# Fitting a nanobody to a DUF2218 protein

This site on a DUF2218 domain-containing protein from Alphaproteobacteria posed a mixed chemical problem: a binder had to cover exposed nonpolar side chains while accommodating the backbone groups and charges around them. All structures and effects on binding described here were computational predictions, not experimental measurements.

Target sequence: MARSEARVAIESPARYLGQLCKHFAHRLPVTQEPGHGAIAFPMGLCLLEAEGGVLLLRAEAEDAAALEQVQEVVSRHLMRFSFRTPPEIAWVALGAA

Starting nanobody (VHH): QVQLVESGGGLVQPGGSLRLSCAASGRSSNFIIGRGMAWFRQAPGQGLEAVATIWPSGRLTYYADSVKGRFTISRDNSKNTLYLQMNSLRAEDTAVYYCAAAPRGGEYFDYWGQGTLVTVSS

Computed backbone of the complex, before any changes:
Amino acid sequence: MARSEARVAIESPARYLGQLCKHFAHRLPVTQEPGHGAIAFPMGLCLLEAEGGVLLLRAEAEDAAALEQVQEVVSRHLMRFSFRTPPEIAWVALGAA
Amino acid sequence: QVQLVESGGGLVQPGGSLRLSCAASGRSSNFIIGRGMAWFRQAPGQGLEAVATIWPSGRLTYYADSVKGRFTISRDNSKNTLYLQMNSLRAEDTAVYYCAAAPRGGEYFDYWGQGTLVTVSS
């Protein structure tokens, strides 16, 4: 198992959480609740939480290559949706030294 | 050239159990190897709802909150088959259940079965 997270400082994190979930819901398993979301990509899982000016993204996959694919897909879409005020997105491996 | 075929649906009383199967048939006896697989459902008058996802080795799974603790997704790669064990069934579980698979390396589920009906009713 490989896991990572990105703590994205962004204005209106719940709005972007909703936008990400809504975008993928036509074609992927998506769960969305207030302040929480999950997107199940075929290569791995992304959990989303919105709290206090932060969009917390947590990616999980069976190996590092699949994890990078989840990170790339989520980052690409978030950057597209936030093009007027692009955030910094930095993924940090969980459990790494 | 590959068909996903669901089976195991039927009429069951609340609190009962059913086991759904999804067999991948066609040229390849190893179609599901390397692919993310999922179960979706659609209740009458509702949109499509994700139920559970299982990743290629079976070590990672994801469940909708509405089924967590009651449903178990599993796969048998040697039999080219995906399963959904449904326990403690409720009337709100009534739906057509669909099996789905992704292309290897794909970002979406592109292969879908025709569905099997599960009715939970007294």
């Amino acid at each position: 198992m490989a896991r990572s997270e990105a703590r994205v400082a962004i204005e209106s994190p719940a709005r972007y959480l909703g936008q990400l979930c809504k975008h993928f819901a036509h074609r992927l398993p998506v769960t969305q609740e207030p302040g929480h979301g999950a997107i199940a990509f075929p290569m791995g899982l992304c959990l989303l939480e919105a709290e206090g000016g932060v969009l917390l993204l947590r990616a999980e996959a069976e190996d590092a290559a699949a994890l990078e694919q989840v990170q790339e897909v989520v980052s690409r879409h978030l950057m597209r949706f936030s093009f007027r005020t692009p955030p910094e997105i930095a993924w940090v491996a969980l459990g790494a030294a | 050239q590959v068909q996903l075929v669901e089976s195991g649906g039927g009429l069951v009383q609340p609190g009962g159990s059913l086991r759904l199967s999804c067999a991948a048939s066609g040229r390849s006896s190893n179609f599901i190897i390397g692919r993310g697989m999922a179960w979706f459902r659609q209740a009458p008058g509702q949109g499509l709802e994700a139920v559970a996802t299982i990743w290629p080795s079976g070590r990672l799974t994801y469940y909708a909150d509405s089924v967590k603790g009651r449903f178990t997704i599993s796969r048998d790669n040697s039999k080219n088959t995906l399963y959904l064990q449904m326990n403690s069934l409720r009337a709100e579980d009534t739906a057509v259940y669909y099996c789905a698979a992704a292309p290897r390396g794909g970002e979406y589920f592109d292969y879908w079965g025709q569905g099997t009906l599960v009715t939970v009713s007294s």

Numbering is sequential along each chain and follows no antibody scheme. In the starting model, the binder's CDR2 laid W55 across target A40 through L45 and hydrogen-bonded to target E62. CDR3 reached target F24, R27, L28, P29, P42, V73 and R76, while the binder's framework residues F40 and A50 rested against target P29. Each step modified the current lead, the best design up to then, and its outcome was computed relative to that lead.

## 1. W55Y and R59S

These CDR2 substitutions were together expected to hurt binding. Tyrosine lost tryptophan's contact with target A40 and L45, and hydrogen-bonded to the target backbone at G44 instead of F41 and P42. S59 added a hydrogen bond to target E62, apparently too little to offset the smaller ring's reduced coverage.

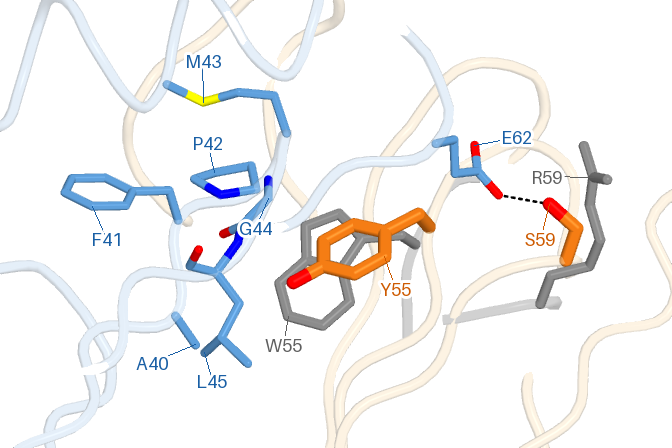
W55Y and R59S beside target A40 through L45 and E62, with old side chains gray, new ones orange and target residues blue. Each close-up shows one of several predicted models, with close polar atoms joined by dashes; the text counts only contacts that most of the models share.

## 2. R59S and F109M

Pairing R59S with F109M in CDR3 was expected to help. Serine again added its bond to target E62, a carboxylate well suited to a hydroxyl donor. M109 gave up phenylalanine's packing against target L28 and P42, kept P29, and formed a backbone-to-backbone hydrogen bond with target R27. Either substitution could have supplied the gain, and both entered the current lead.

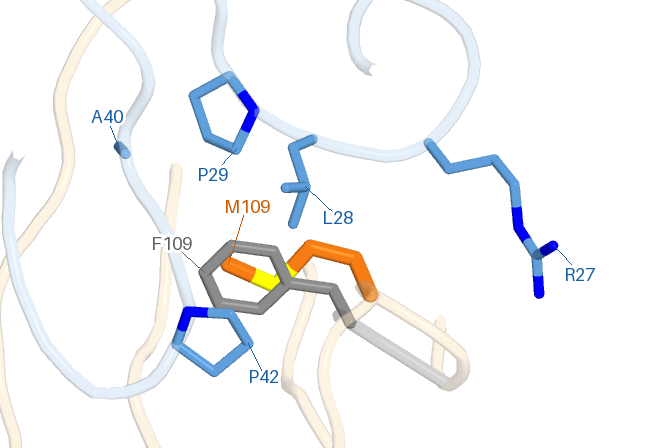
F109M with target R27, L28, P29 and P42.

## 3. W55Y and Y108R

W55Y with Y108R in CDR3 was expected to hurt greatly. The variant could not be placed reliably on the target, so its contacts were unknown. It had replaced both the tryptophan that bonded to the target backbone and a tyrosine that covered target F24, R27 and L28.

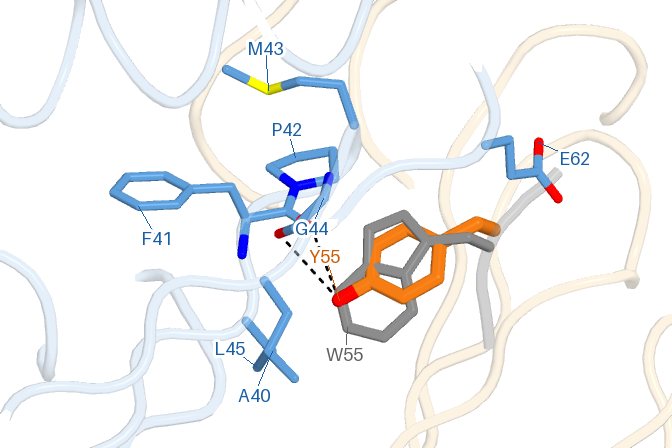
W55Y near target A40 through L45 and E62.

## 4. W55Y and E107Y

Combining W55Y with E107Y in CDR3 was expected to hurt severely. Binder E107 had touched target V73 and formed a salt bridge with target R76, despite lying near the target's like-charged E72. No dependable model emerged to show what either tyrosine did instead.

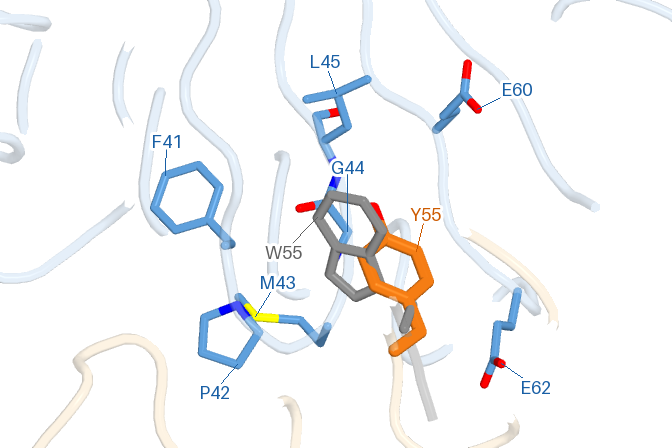
W55Y alongside target F41 through L45, E60 and E62.

## 5. A38E and G106L

The binder substitutions A38E in CDR1 and G106L in CDR3 were expected to hurt badly. The alanine had only grazed target P29, and the glycine target P42 and M43. Added charge or bulk may have fitted poorly beside these nonpolar residues, but the variant's placement was too uncertain to tell.

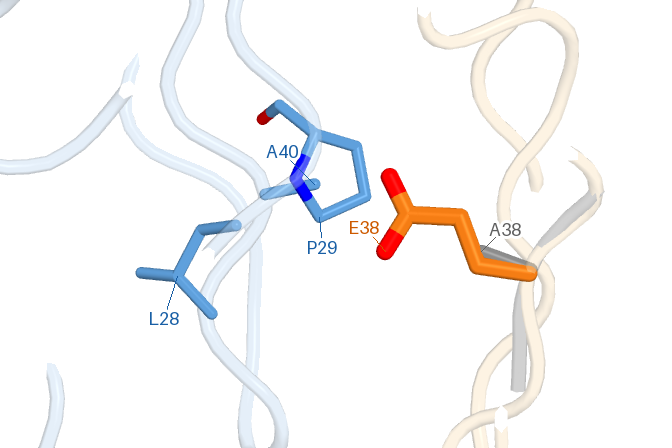
A38E near target L28, P29 and A40, with the variant overlaid on the earlier design's pose.

## 6. G58F, Y62N and E107I

Together, G58F and Y62N in CDR2 and E107I were expected to hurt sharply. Binder G58 had bonded through its backbone to target E62, and binder Y62 had covered target A38, L45 and L47. Asparagine offered less nonpolar surface, and isoleucine could not keep the salt bridge to target R76. Without a credible complex, these remained possible causes.

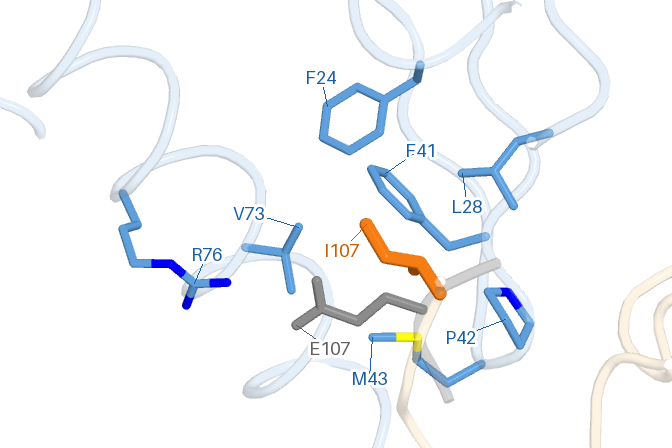
E107I among target F24, F41, M43, V73 and R76.

## 7. W55Y, L60G and E107Y

This combination was expected to hurt greatly. Y55 lacked tryptophan's bonds to the target backbone, and G60 merely brushed target M1, where leucine had packed against M1, E60 and A61. Binder G58 and S59 also lost their backbone bonds to target E62. Y107 met target F24, F41 and V73 and hydrogen-bonded to R76, but the loosening of CDR2 probably outweighed that.

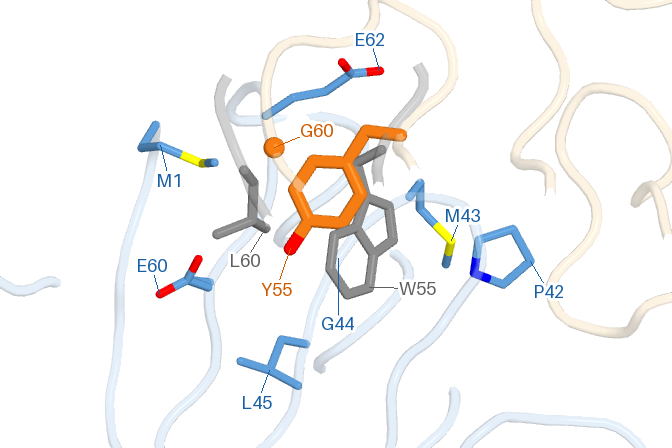
W55Y and L60G with target M1, P42 through L45, E60 and E62.

## 8. W55Y and A102S

Making W55Y alongside A102S in CDR3 was expected to hurt badly. Serine preserved alanine's contact with target P42. Y55 bonded to the target backbone at F41 and G44, but lost the P42 bond and the A40 packing. Binder M109 also left target P29, and a new salt bridge from binder D110 to target R27 apparently could not compensate.

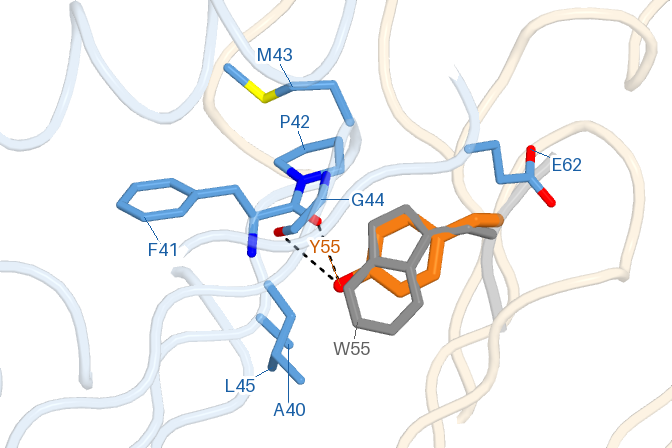
W55Y against target A40 through L45 and E62.

## 9. A38W, P56N and Y62S

These CDR1 and CDR2 substitutions were expected to hurt severely. Binder A38 had lightly touched target P29, and P56 had skimmed target P42 and E62. The model settled on no clear arrangement. Crowding by tryptophan, a looser loop without proline and removal of the binder's Y62 ring were all plausible causes.

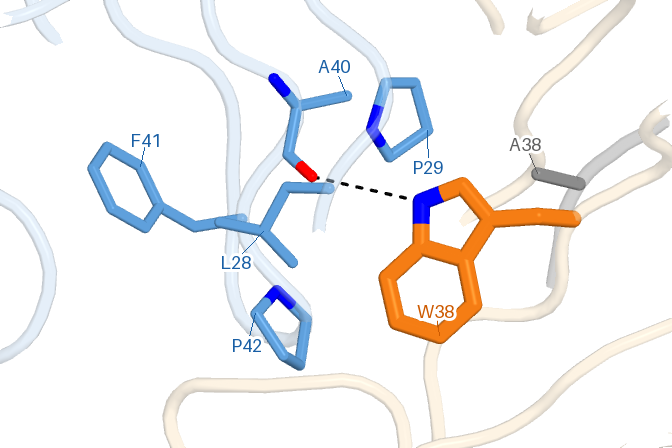
A38W beside target L28, P29 and A40 through P42.

## 10. G58V and G106S

Replacing these binder glycines was expected to hurt greatly. G58 had made a backbone bond to target E62, whereas G106 had scarcely met the target. No trustworthy new contacts were available to explain the result, though glycine permits turns that other residues strain to adopt.

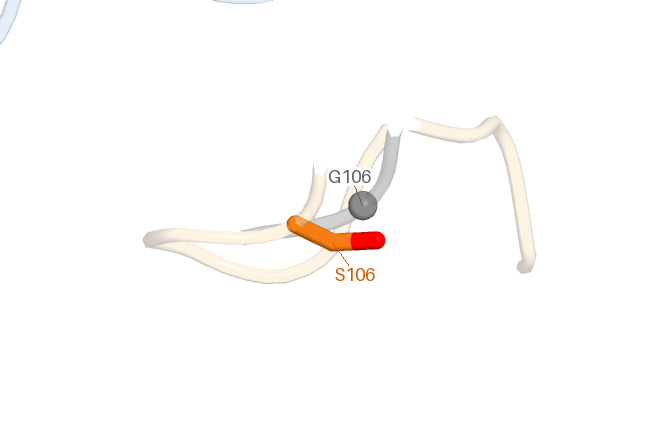
G106S, with no target residue close enough to be drawn.

## 11. S57T and P103D

S57T in CDR2 and P103D in CDR3 were jointly expected to help. Threonine retained serine's backbone and side-chain hydrogen bonding to target E62 and added packing against it, plausibly through its extra methyl group. Binder position 103 made no lasting target contact before or after, so contacts could not explain any contribution from it. Both substitutions joined the current lead.

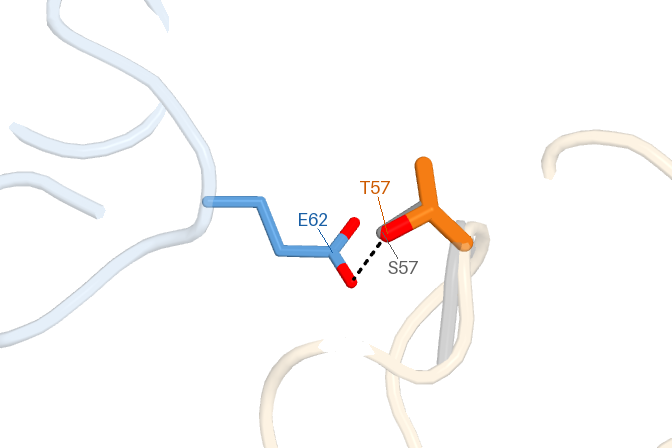
S57T next to target E62.

## 12. A102V, G106V and M109V

Putting valine at these CDR3 positions was expected to hurt sharply. Their own contacts changed little: V102 still met target P42, V106 remained peripheral, and V109 kept the target R27 bond and P29 packing. Elsewhere, binder F40 lost target L28 and binder Y108 lost target F24. The branched side chains may have shifted the loop, but the contacts hardly explained so large an effect.

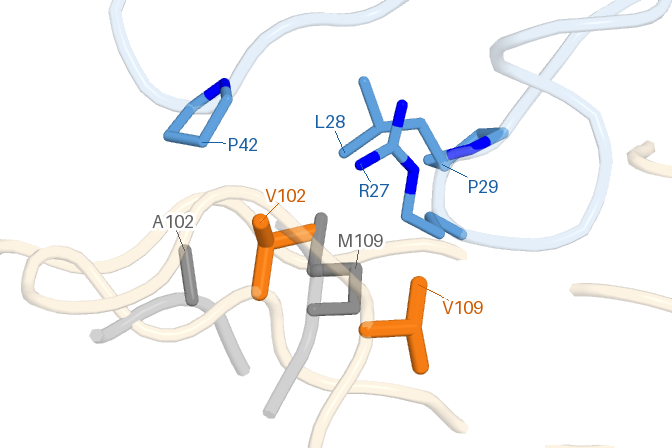
M109V and A102V with target R27, L28, P29 and P42.

## 13. W55Y, P56D and S59R

This set of CDR2 substitutions was expected to hurt badly. Y55 again lacked the target P42 bond and A40 packing. D56 gained a backbone bond to target E62 but brought a like charge toward it, while R59 touched target M1 and forfeited serine's side-chain bond to target E62. Binder M109 also lost target R27 and P29, suggesting a disturbance beyond CDR2.

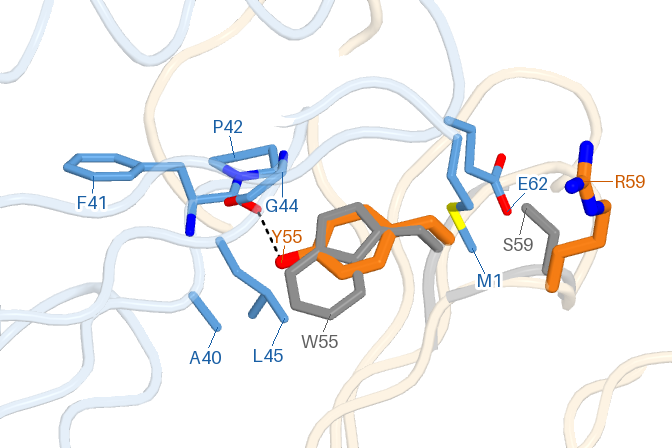
W55Y and S59R near target M1, A40, F41, P42, G44 and E62.

## 14. P56V, T57E and G58H

Changing these consecutive CDR2 residues was expected to hurt severely. Binder P56 had sat at the fringe of the interface, with T57 and G58 bonding to target E62. The variant had no well-defined placement, but exchanging a hydroxyl for a carboxylate could have repelled that glutamate, and losing proline and glycine could have reshaped the turn.

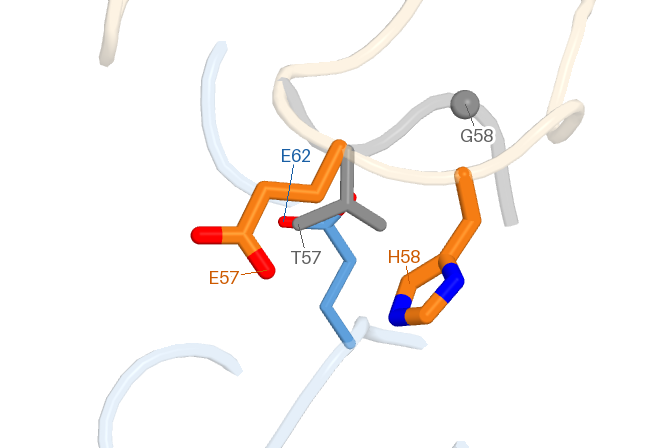
T57E and G58H beside target E62.

## 15. G36A, E107Y and Y108R

G36A in CDR1, combined with E107Y and Y108R, was expected to help. Alanine turned a glancing contact with target P42 into packing. Y107 lay against target M43 and V73, giving up the salt bridge to R76 but removing a like charge near E72. R108 kept contact with target R27 and lost F24. Better nonpolar coverage may have driven the gain, although no substitution was isolated. All three passed into the current lead.

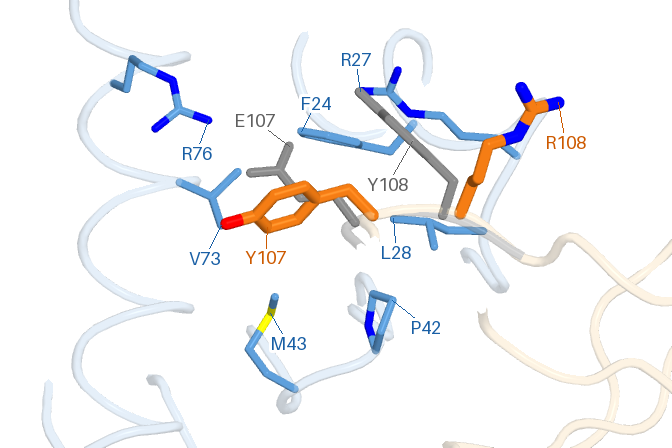
E107Y and Y108R among target F24, R27, M43, V73 and R76.

## 16. T53F and R108L

Introducing T53F in CDR2 with R108L was expected to hurt greatly. Binder T53 had rested against target A40, and R108 against target R27. Phenylalanine may have been too large for threonine's space, but there was no reliable complex to confirm this or to separate the substitutions.

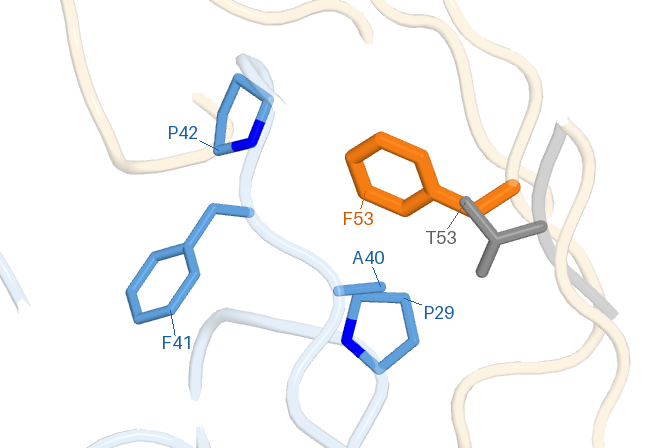
T53F near target P29 and A40 through P42.

## 17. W55Y, T57S and M109F

W55Y with the reversions T57S and M109F was expected to hurt sharply. Y55 lost the target P42 bond and A40 contact, S57 lost threonine's packing against target E62, and F109 lacked the backbone bond to target R27. Binder R108 also left that arginine. Losses in both CDR2 and CDR3 probably added up.

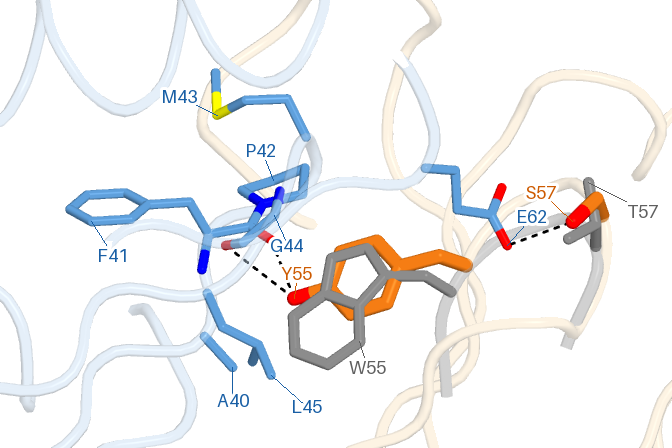
W55Y and T57S with target A40 through L45 and E62.

## The resulting design

The best design came from step 15 and carried G36A, S57T, R59S, P103D, E107Y, Y108R and F109M. It was predicted to bind far better than the starting nanobody, and its interface was modelled with confidence.

Final sequence: QVQLVESGGGLVQPGGSLRLSCAASGRSSNFIIGRAMAWFRQAPGQGLEAVATIWPTGSLTYYADSVKGRFTISRDNSKNTLYLQMNSLRAEDTAVYYCAAADRGGYRMDYWGQGTLVTVSS

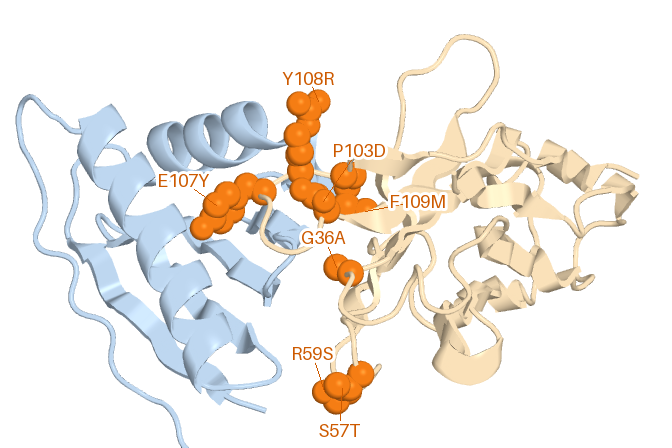
The whole final complex, with the target pale blue, the binder pale orange and side chains that differ from the start as orange spheres.

## What the predictions favored

In CDR2, the predictions favored tryptophan at binder position 55, where it covered the target's surface from A40 to L45 and bonded to the F41 and P42 backbone. Every variant with tyrosine there fared worse, although W55Y was never made alone. Target E62 was best served by small hydroxyl side chains at binder T57 and S59, with glycine between them. Binder L60 and Y62 supplied larger packing surfaces nearby.

Around target P29 and P42, the favored binder had alanines at 36 and 102, framework F40 and A50, and a flexible M109 whose backbone paired with target R27. Binder Y107 suited the nonpolar target M43 and V73, but context mattered: E107Y and Y108R each appeared in poorer designs with W55Y, and together in a better one with G36A.

The combinations to avoid put bulk at binder positions 38 or 53, shrank L60 or Y62, replaced P56, G58 or G106, or brought acidic side chains toward target E62. Since every step changed several residues, these were patterns across variants. Overall, the predictions favored broad aromatic coverage, hydrogen bonds to the target's backbone and E62, and small residues where the loops turned.